# A nanobody on an MCM AAA-lid domain, one change at a time

The target is an MCM AAA-lid domain-containing protein from Tetrapoda; the sequence shown may be one domain of it. Residues are numbered sequentially along each chain.

Target sequence: MSATARKRKEELAQALKKLIQSKGKTPALKYQQLFEDLRAQSDSAITKDMFDEALHALADEDYLTVTGKTVRLL

Starting nanobody, the binder: QVQLQESGGGLVQAGGSLRLSCAASGRTRIIYAMGWFRQAPGKEREFVAAIDWDGSSTKYVDSVKGRFTISRDNSKNTVYLEMNSLKPEDTAVYYCGAAGIGAWDNPSPSSIFYWGQGTQVTVSS

Predicted starting complex, target first:
């Protein structure tokens, strides 16, 4: 993976984190709605693979968990 | 983060059966689906079967339909591949893989977050 691709993935994870934070104290969020919201605010096309990588990065930080199609903040 | 441990491979005669197991441990909080891929010598790793997080949906490559059954036991974080009516062309290293929800529609090796070490299945004629 190139340095540019790694930087873009890190930026997407941070953008997703900010999006989740903007939803206030909502304890459970829907995967599809988060995906659509992130895609709508981005200048670039966001694929589900890219979104999953961003979720995975945040889960590795213990920021969230995903059960089925529900995303929960930890 | 997540470790996948395969077991159950071995040598079997054509027409025989084997049951593979894949136990997941660690931080499994992002895993939506688990499944099996296989790689024969000189070939690319190919999809075999997958099962979703609660076991309600399964997918198979056409060449194994009716012969292989994927299942899961969520109390043990374990996925199984029951292989019946084995053929010499099923000979391969079988890898367990784990992925997020985005990969479910079209599972491919590039969409897998975690891989097991592989277990050899050899079917003799």
């Amino acid at each position: 993976m190139s340095a540019t691709a790694r930087k873009r993935k890190e930026e997407l994870a941070q953008a997703l984190k900010k999006l989740i934070q903007s939803k206030g104290k909502t304890p459970a969020l829907k995967y599809q709605q988060l995906f659509e919201d992130l895609r709508a605010q981005s200048d670039s096309a966001i694929t589900k693979d890219m979104f999953d990588e961003a979720l995975h990065a945040l889960a590795d930080e213990d920021y969230l968990t995903v059960t089925g199609k529900t995303v929960r903040l930890l | 983060q997540v470790q996948l441990q395969e077991s159950g491979g071995g040598l079997v005669q054509a027409g025989g059966s084997l049951r593979l197991s894949c136990a997941a441990s660690g931080r499994t909080r992002i895993i939506y689906a688990m499944g099996w891929f296989r790689q024969a010598p000189g070939k690319e790793r190919e999809f075999v079967a997958a099962i979703d997080w609660d076991g309600s949906s399964t997918k198979y490559v056409d060449s194994v339909k009716g012969r292989f059954t994927i299942s899961r036991d969520n109390s043990k974080n374990t996925v199984y591949l029951e292989m019946n009516s084995l053929k010499p062309e099923d000979t391969a290293v079988y890898y367990c893989g784990a992925a997020g929800i985005g990969a479910w529609d079209n599972p491919s090796p590039s969409s897998i977050f975690y891989w097991g070490q592989g277990t050899q299945v050899t079917v003799s004629s």

Every structure and every binding effect described here is computed, and none has been measured.

## CDR3 on the helices, CDR1 beside the strand

The first variant puts leucine in place of Ile101, in the binder's CDR3. In the starting design, Ile101 rests against the target's Tyr31 and Lys69. Predicted affinity rises, so leucine stays. Leu101 keeps Tyr31, gives up Lys69, and gains a hydrogen bond from its backbone to the target's Asp52. Nearby, the binder's Tyr32 now hydrogen-bonds to the target's His56. Isoleucine and leucine are equally greasy and equal in size, so the difference probably comes from shape and the small shifts around it.

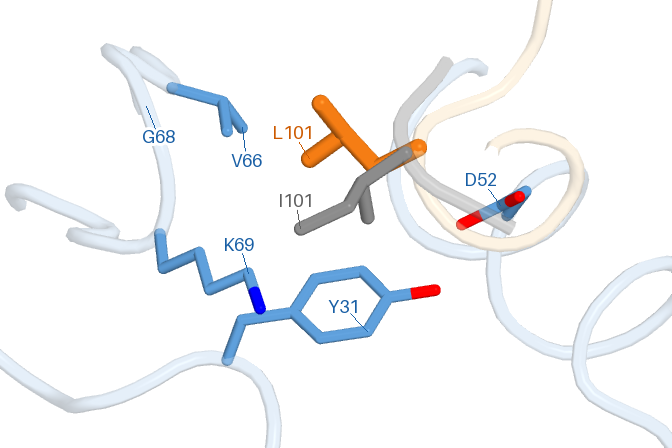
Close-up of leucine in place of Ile101, with the old side chain in gray, the new one in orange, and the target's Tyr31, Asp52, Val66, Gly68 and Lys69 in blue. The close-ups each come from a single predicted structure, whose polar contacts are dashed; only those that persist from model to model count as bonds in the text.

The next variant makes two changes in CDR3: methionine in place of Phe113 and tryptophan in place of Tyr114. Phe113 lies against the target's Asp52, Glu53 and His56, while Tyr114 both hydrogen-bonds to His56 and stacks its bulk against it. The pair is predicted to destabilize the complex strongly, and the best design so far keeps both original residues. The model finds no trustworthy placement for the variant, so its new contacts cannot be read. Methionine loses an aromatic ring and tryptophan is bulkier than tyrosine; either could be at fault, and the pair does not say which.

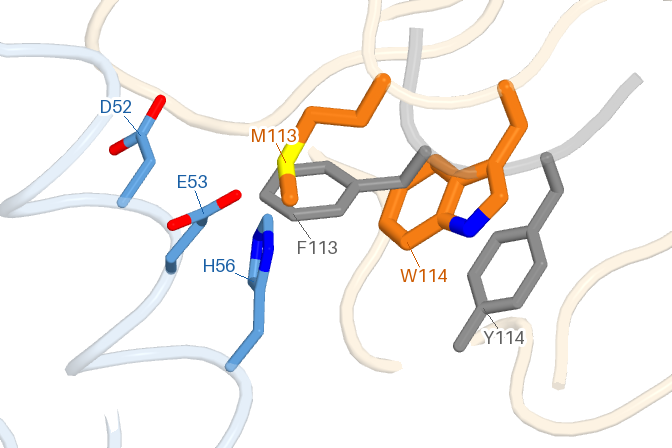
Close-up of methionine in place of Phe113 and tryptophan in place of Tyr114, with the target's Asp52, Glu53 and His56.

Attention moves to CDR1, with isoleucine in place of Arg29. This arginine does several jobs: it forms a salt bridge with the target's Asp62, lies along Ala59, Thr65 and Leu74, and pairs backbone to backbone with Val66. The change is predicted to be highly deleterious, and Arg29 remains. Again the modelled complex does not settle into a reliable arrangement. The likely reason is charge: isoleucine can fill space, but it cannot answer the negative charge of Asp62.

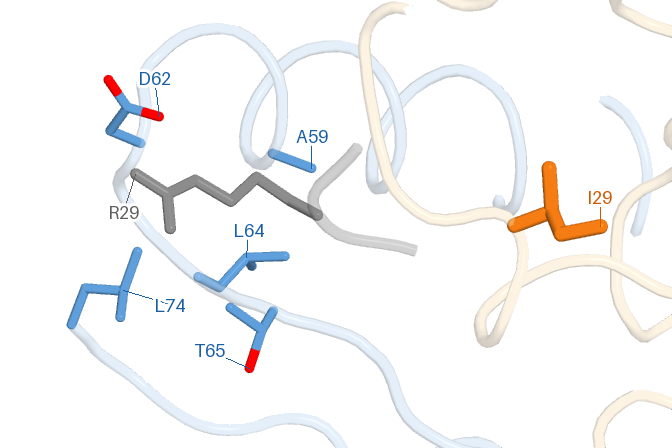
Close-up of isoleucine in place of Arg29, laid onto the earlier design's pose, with the target's Ala59, Asp62, Leu64, Thr65 and Leu74.

Back in CDR3, the next variant has proline in place of Leu101, the residue introduced earlier, which touches the target's Tyr31 and hydrogen-bonds to Asp52 through its backbone. Predicted affinity increases, and proline joins the best design so far. Pro101 gives up that hydrogen bond but contacts Tyr31, Asp52 and Val66 with its side chain. Both residues are nonpolar, and the contacts alone do not settle why proline does better.

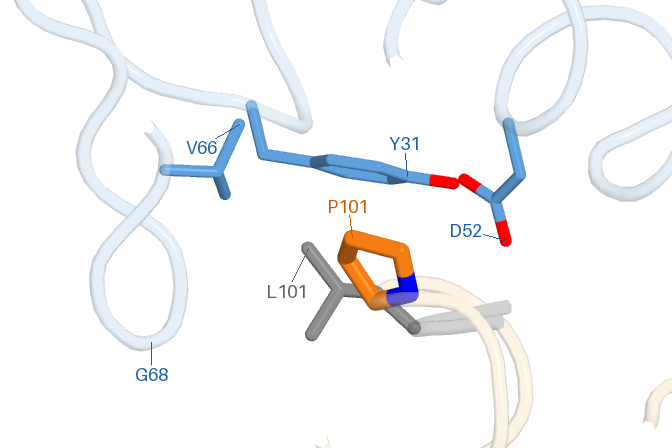
Close-up of proline in place of Leu101, with the target's Tyr31, Asp52, Val66 and Gly68.

Arg29 is then tested with a polar replacement, histidine. The arginine still holds its salt bridge to the target's Asp62, its contacts with Ala59, Thr65 and Leu74, and its backbone pairing with Val66. Predicted affinity falls, though less severely than with isoleucine, and arginine is kept. His29 only grazes Asp62, Thr65 and Val66, and the binder's Trp53 and Pro101 lose some of their own contacts. Histidine is shorter than arginine and mostly uncharged near neutral pH, which probably makes it a poor partner for Asp62.

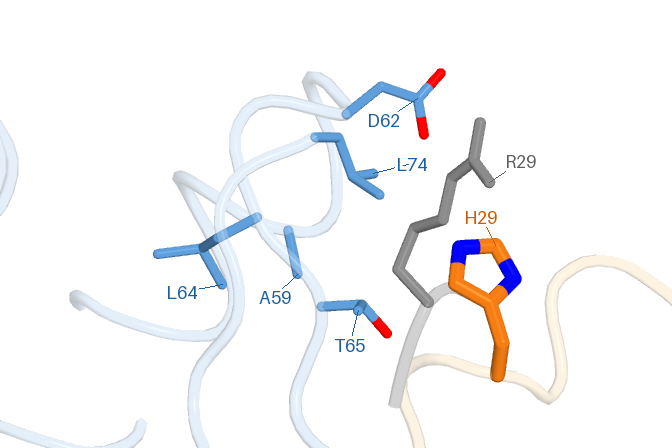
Close-up of histidine in place of Arg29, with the target's Ala59, Asp62, Leu64, Thr65 and Leu74.

## Neighbors in CDR1 and CDR3

Valine in place of Ile31 is a small trim in CDR1. Ile31 pairs backbone to backbone with the target's Val66 and leans on Thr67. The change is predicted to be neutral, and the best design so far stays as it is. Val31 keeps the backbone pairing and loses the contact with Thr67. Since the backbone bond does not depend on the side chain, one fewer carbon probably matters little here.

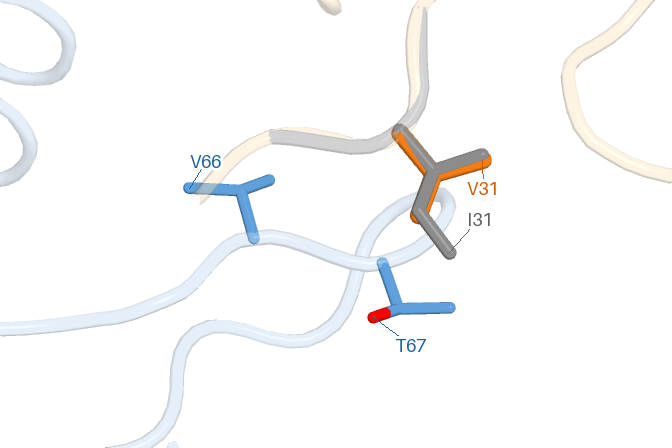
Close-up of valine in place of Ile31, with the target's Val66 and Thr67.

Position 101 comes up again, now with valine in place of Pro101, which sits against the target's Tyr31, Asp52 and Val66. Predicted affinity hardly moves, and proline remains. Val101 holds on to Tyr31 and swaps the other two contacts for Lys69. Around it the binder's CDR1 rearranges: Tyr32 loses its hydrogen bond to His56 and touches Gly68 instead. The even result suggests that this spot accepts more than one compact, nonpolar side chain.

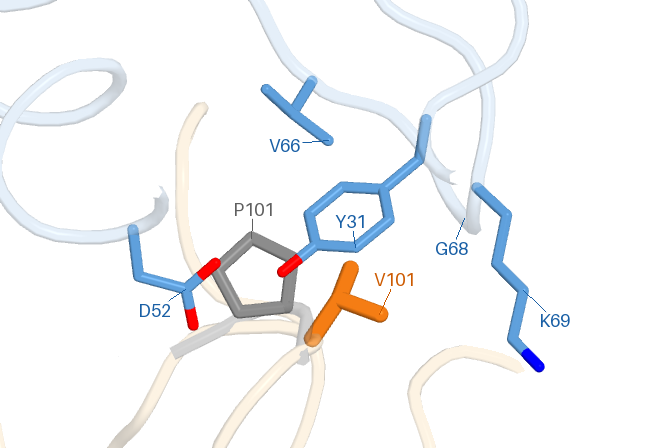
Close-up of valine in place of Pro101, with the target's Tyr31, Asp52, Val66, Gly68 and Lys69.

Further along CDR3, glutamate takes the place of Asp105, which comes only loosely near the target's Lys48. The predicted effect is again neutral, so aspartate stays. Glu105, one carbon longer, forms a salt bridge with the target's Lys69. Both residues carry the same negative charge, and the new bridge brings no predicted gain; perhaps it costs about as much as it returns.

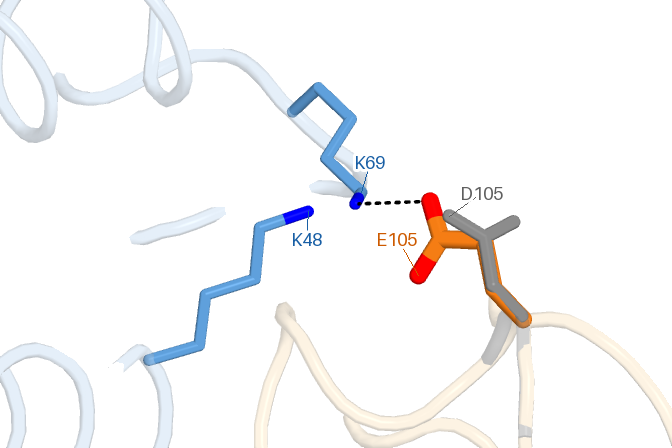
Close-up of glutamate in place of Asp105, with the target's Lys48 and Lys69.

The next variant places phenylalanine in place of Gly102, beside Pro101. Glycine has no side chain, and its contribution is a backbone hydrogen bond to the target's Asp52. The change is predicted to destabilize the complex, and Gly102 is retained. Phe102 keeps that hydrogen bond and also touches the target's Tyr31, Gln32, Phe35, Lys48, Phe51 and Asp52, while Pro101 loses Val66. More contacts do not mean tighter predicted binding; the likely cost is fitting a large ring where there was no side chain at all.

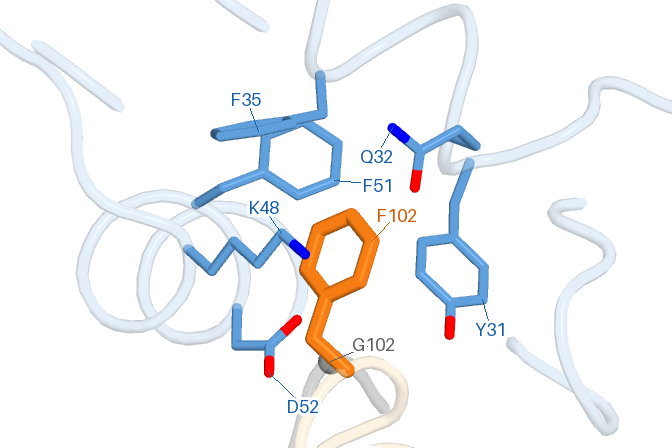
Close-up of phenylalanine in place of Gly102, with the target's Tyr31, Gln32, Phe35, Lys48, Phe51 and Asp52.

Three changes then arrive together: valine in place of Ile31, phenylalanine in place of Ala99 and valine in place of Pro107. Ile31 has its backbone pairing with the target's Val66 and its contact with Thr67; Ala99 and Pro107, both in CDR3, have no lasting contact with the target. As a group they are predicted to be neutral, and none is adopted. Val31 keeps both of its contacts, and positions 99 and 107 still do not touch the target. Pro101 loses Asp52 and Val66 without a predicted penalty, which hints that those two contacts are dispensable.

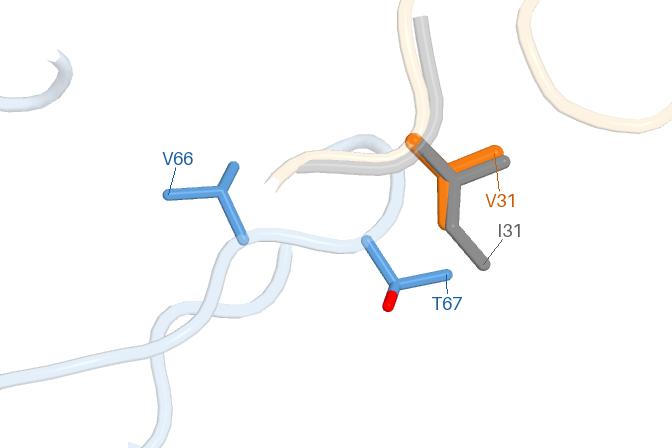
Close-up of valine in place of Ile31, with the target's Val66 and Thr67.

## CDR1 over His56, Ala59 and Asp62

Glycine in place of Ile30 removes a whole side chain, one that nestles against the target's His56, Ala59 and Val66. The change is predicted to be strongly deleterious, and Ile30 stays. Gly30 has only faint contact with Ala59 and Val66, and the backbone pairings of the neighboring Arg29 and Ile31 with Val66 disappear. The binder's Tyr32 and Pro101 pick up new contacts, evidently not enough to compensate. Losing a greasy side chain from a largely nonpolar patch is the probable reason.

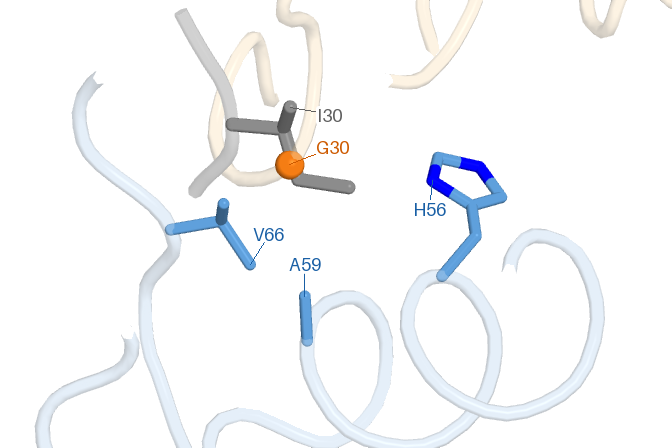
Close-up of glycine in place of Ile30, with the target's His56, Ala59 and Val66.

Two changes follow as a pair: phenylalanine in place of Tyr32 and valine in place of Pro107. Tyr32 lies against the target's His56 and hydrogen-bonds to it, while Pro107 has no lasting contact. Predicted affinity rises, and both changes enter the best design so far. Phe32 still covers His56 but no longer has a hydroxyl for the hydrogen bond; Val107 remains away from the target. The aromatic ring may therefore matter more than the hydroxyl, although the pair does not show which change brings the gain.

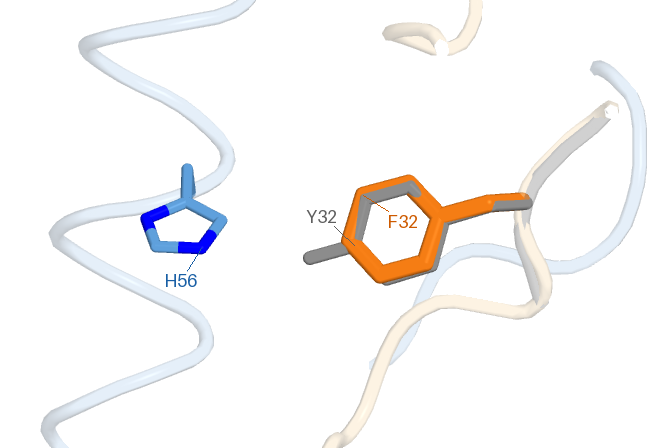
Close-up of phenylalanine in place of Tyr32, with the target's His56.

Another trio combines valine in place of Ile31, tyrosine in place of Ala33 and glycine in place of Ser56. Ile31 pairs with the target's Val66 through its backbone; Ala33 in CDR1 and Ser56 in CDR2 have no lasting contact. The trio is predicted to destabilize the complex severely, and all three are dropped. No dependable arrangement emerges from the model. Valine at 31 is harmless when tested alone, so suspicion falls on the other two, perhaps on the bulk of tyrosine where alanine was, but they are not separated.

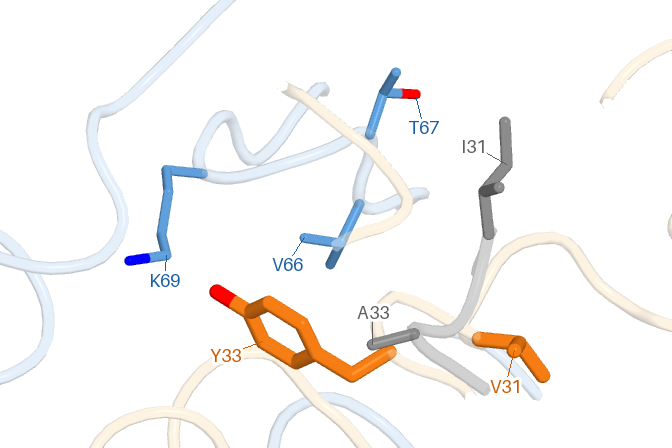
Close-up of valine in place of Ile31 and tyrosine in place of Ala33, with the target's Val66, Thr67 and Lys69.

Valine in place of Ile31 returns by itself, now in a design that carries Phe32 and Val107. Ile31 still offers its backbone pairing to the target's Val66. Predicted affinity stays about level, and isoleucine is kept. Val31 makes the same pairing, which fits the earlier view that the exact size of this side chain counts for little.

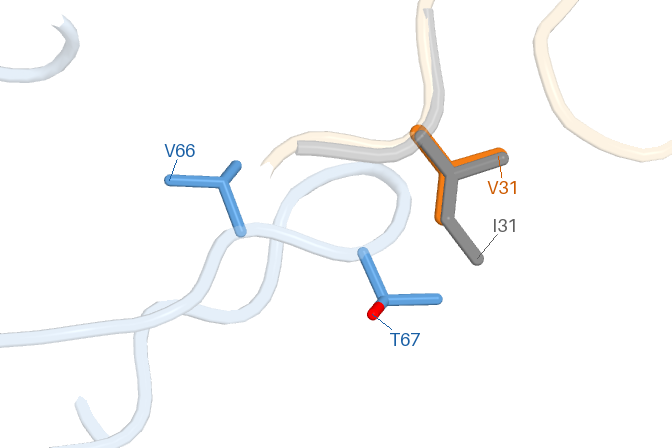
Close-up of valine in place of Ile31, with the target's Val66 and Thr67.

Next comes tryptophan in place of Arg29, whose salt bridge to the target's Asp62, backbone pairing with Val66 and contacts with Ala59, Thr65 and Leu74 are all still present. The change is predicted to be highly deleterious, and arginine remains. The model gives no reliable placement. Tryptophan is large but uncharged, so, as with isoleucine and histidine, the missing positive charge is the likeliest explanation.

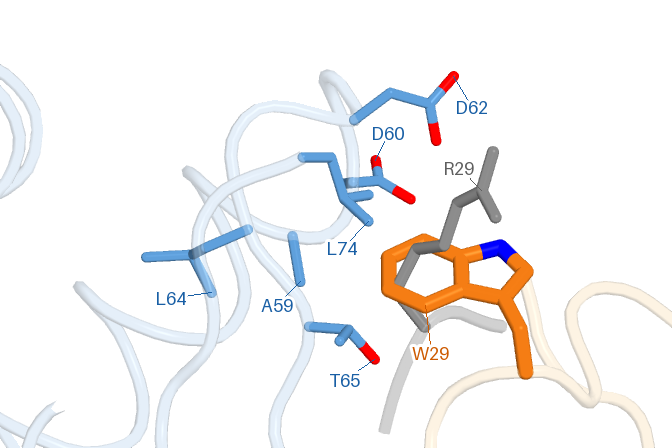
Close-up of tryptophan in place of Arg29, with the target's Ala59, Asp60, Asp62, Leu64, Thr65 and Leu74.

The other CDR1 arginine is tested with leucine in place of Arg27, which forms its own salt bridge with the target's Asp62. Predicted affinity falls sharply, and Arg27 is kept. Leu27 makes no lasting contact with the target. A nonpolar side chain cannot replace a charge pair, which probably accounts for much of the loss.

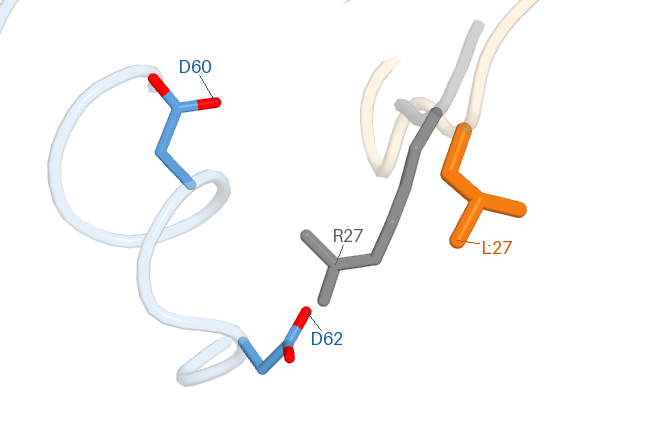
Close-up of leucine in place of Arg27, with the target's Asp60 and Asp62.

## CDR2 at Thr67, and CDR3 at Asp52

Three changes come together: valine in place of Ile31, tyrosine in place of Trp53 and phenylalanine in place of Ala99. Ile31 has its backbone pairing with the target's Val66, Trp53 in CDR2 covers Thr67 and Gly68, and Ala99 has no lasting contact. The trio is predicted to stabilize the complex, and all three become part of the best design so far. Val31 and Tyr53 keep the contacts of the residues they replace, Phe99 still makes none, and Pro101 trades Asp52 and Val66 for Lys69. Valine alone is neutral in this same design, so the gain probably involves Tyr53, Phe99 or both; the contacts do not say which.

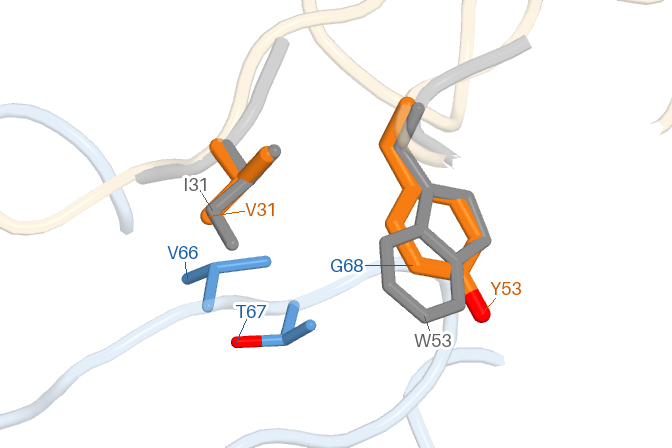
Close-up of tyrosine in place of Trp53 and valine in place of Ile31, with the target's Val66, Thr67 and Gly68.

Aspartate in place of Gly102 revisits the glycine whose backbone hydrogen-bonds to the target's Tyr31 and Asp52. The change is predicted to be strongly deleterious, and glycine stays. The modelled complex has no dependable arrangement. Aspartate adds a side chain where there was none, and its negative charge would sit near the target's Asp52, so repulsion is a reasonable suspect.

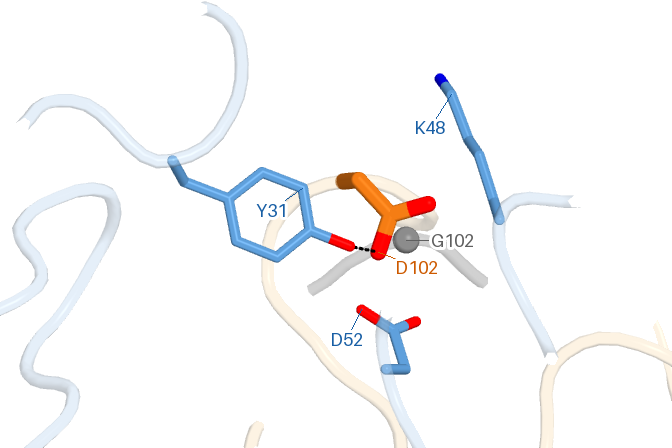
Close-up of aspartate in place of Gly102, with the target's Tyr31, Lys48 and Asp52.

The best design overall is therefore the one carrying Val31, Phe32, Tyr53, Phe99, Pro101 and Val107. Its predicted affinity is far above that of the starting nanobody.

Final design: QVQLQESGGGLVQAGGSLRLSCAASGRTRIVFAMGWFRQAPGKEREFVAAIDYDGSSTKYVDSVKGRFTISRDNSKNTVYLEMNSLKPEDTAVYYCGAFGPGAWDNVSPSSIFYWGQGTQVTVSS

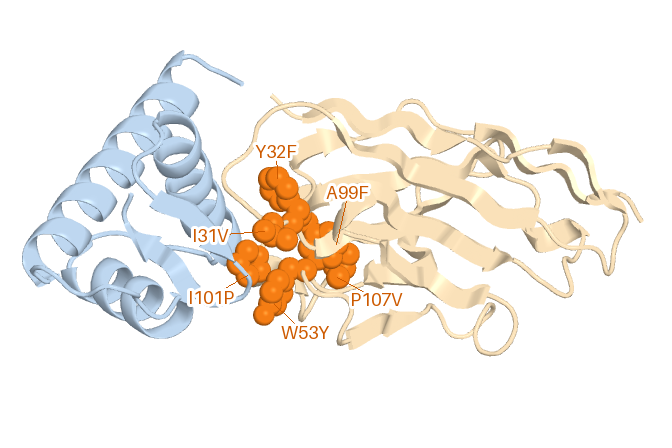
The whole final complex, with the target in pale blue, the binder in pale orange, and the side chains that differ from the start as orange spheres.

## What this target wants from a binder

The predictions favor positive charge facing the target's Asp62. Arg27 and Arg29 both reach it, and no replacement tried at either position holds up: leucine fails at 27, as do isoleucine, histidine and tryptophan at 29. Uncharged side chains are best avoided at both.

Beside them, position 30 favors a greasy side chain against His56, Ala59 and Val66; glycine leaves that patch bare. Position 31 mainly offers its backbone to Val66, and isoleucine and valine serve about equally well.

His56 appears to want aromatic company. Phenylalanine at 32 is favored over tyrosine, with the caution that it arrived together with Val107. Phe113 and Tyr114 are best left alone, since changing both is costly and the blame cannot be divided. At position 53, tyrosine covers Thr67 and Gly68 as tryptophan does, and it belongs to a favorable group whose credit is shared.

In CDR3, position 101 suits a nonpolar side chain near Tyr31: leucine is predicted to beat isoleucine, proline to beat leucine, and valine to match proline. Position 102 favors glycine, whose backbone reaches Asp52; both a large ring and a negative charge are predicted to hurt there. At 105, aspartate and glutamate are interchangeable.

Away from the contacts, caution still applies. Tyrosine at 33 and glycine at 56 appear only in a group that fails badly, so at least one of them is probably harmful, even though neither original residue touches the target.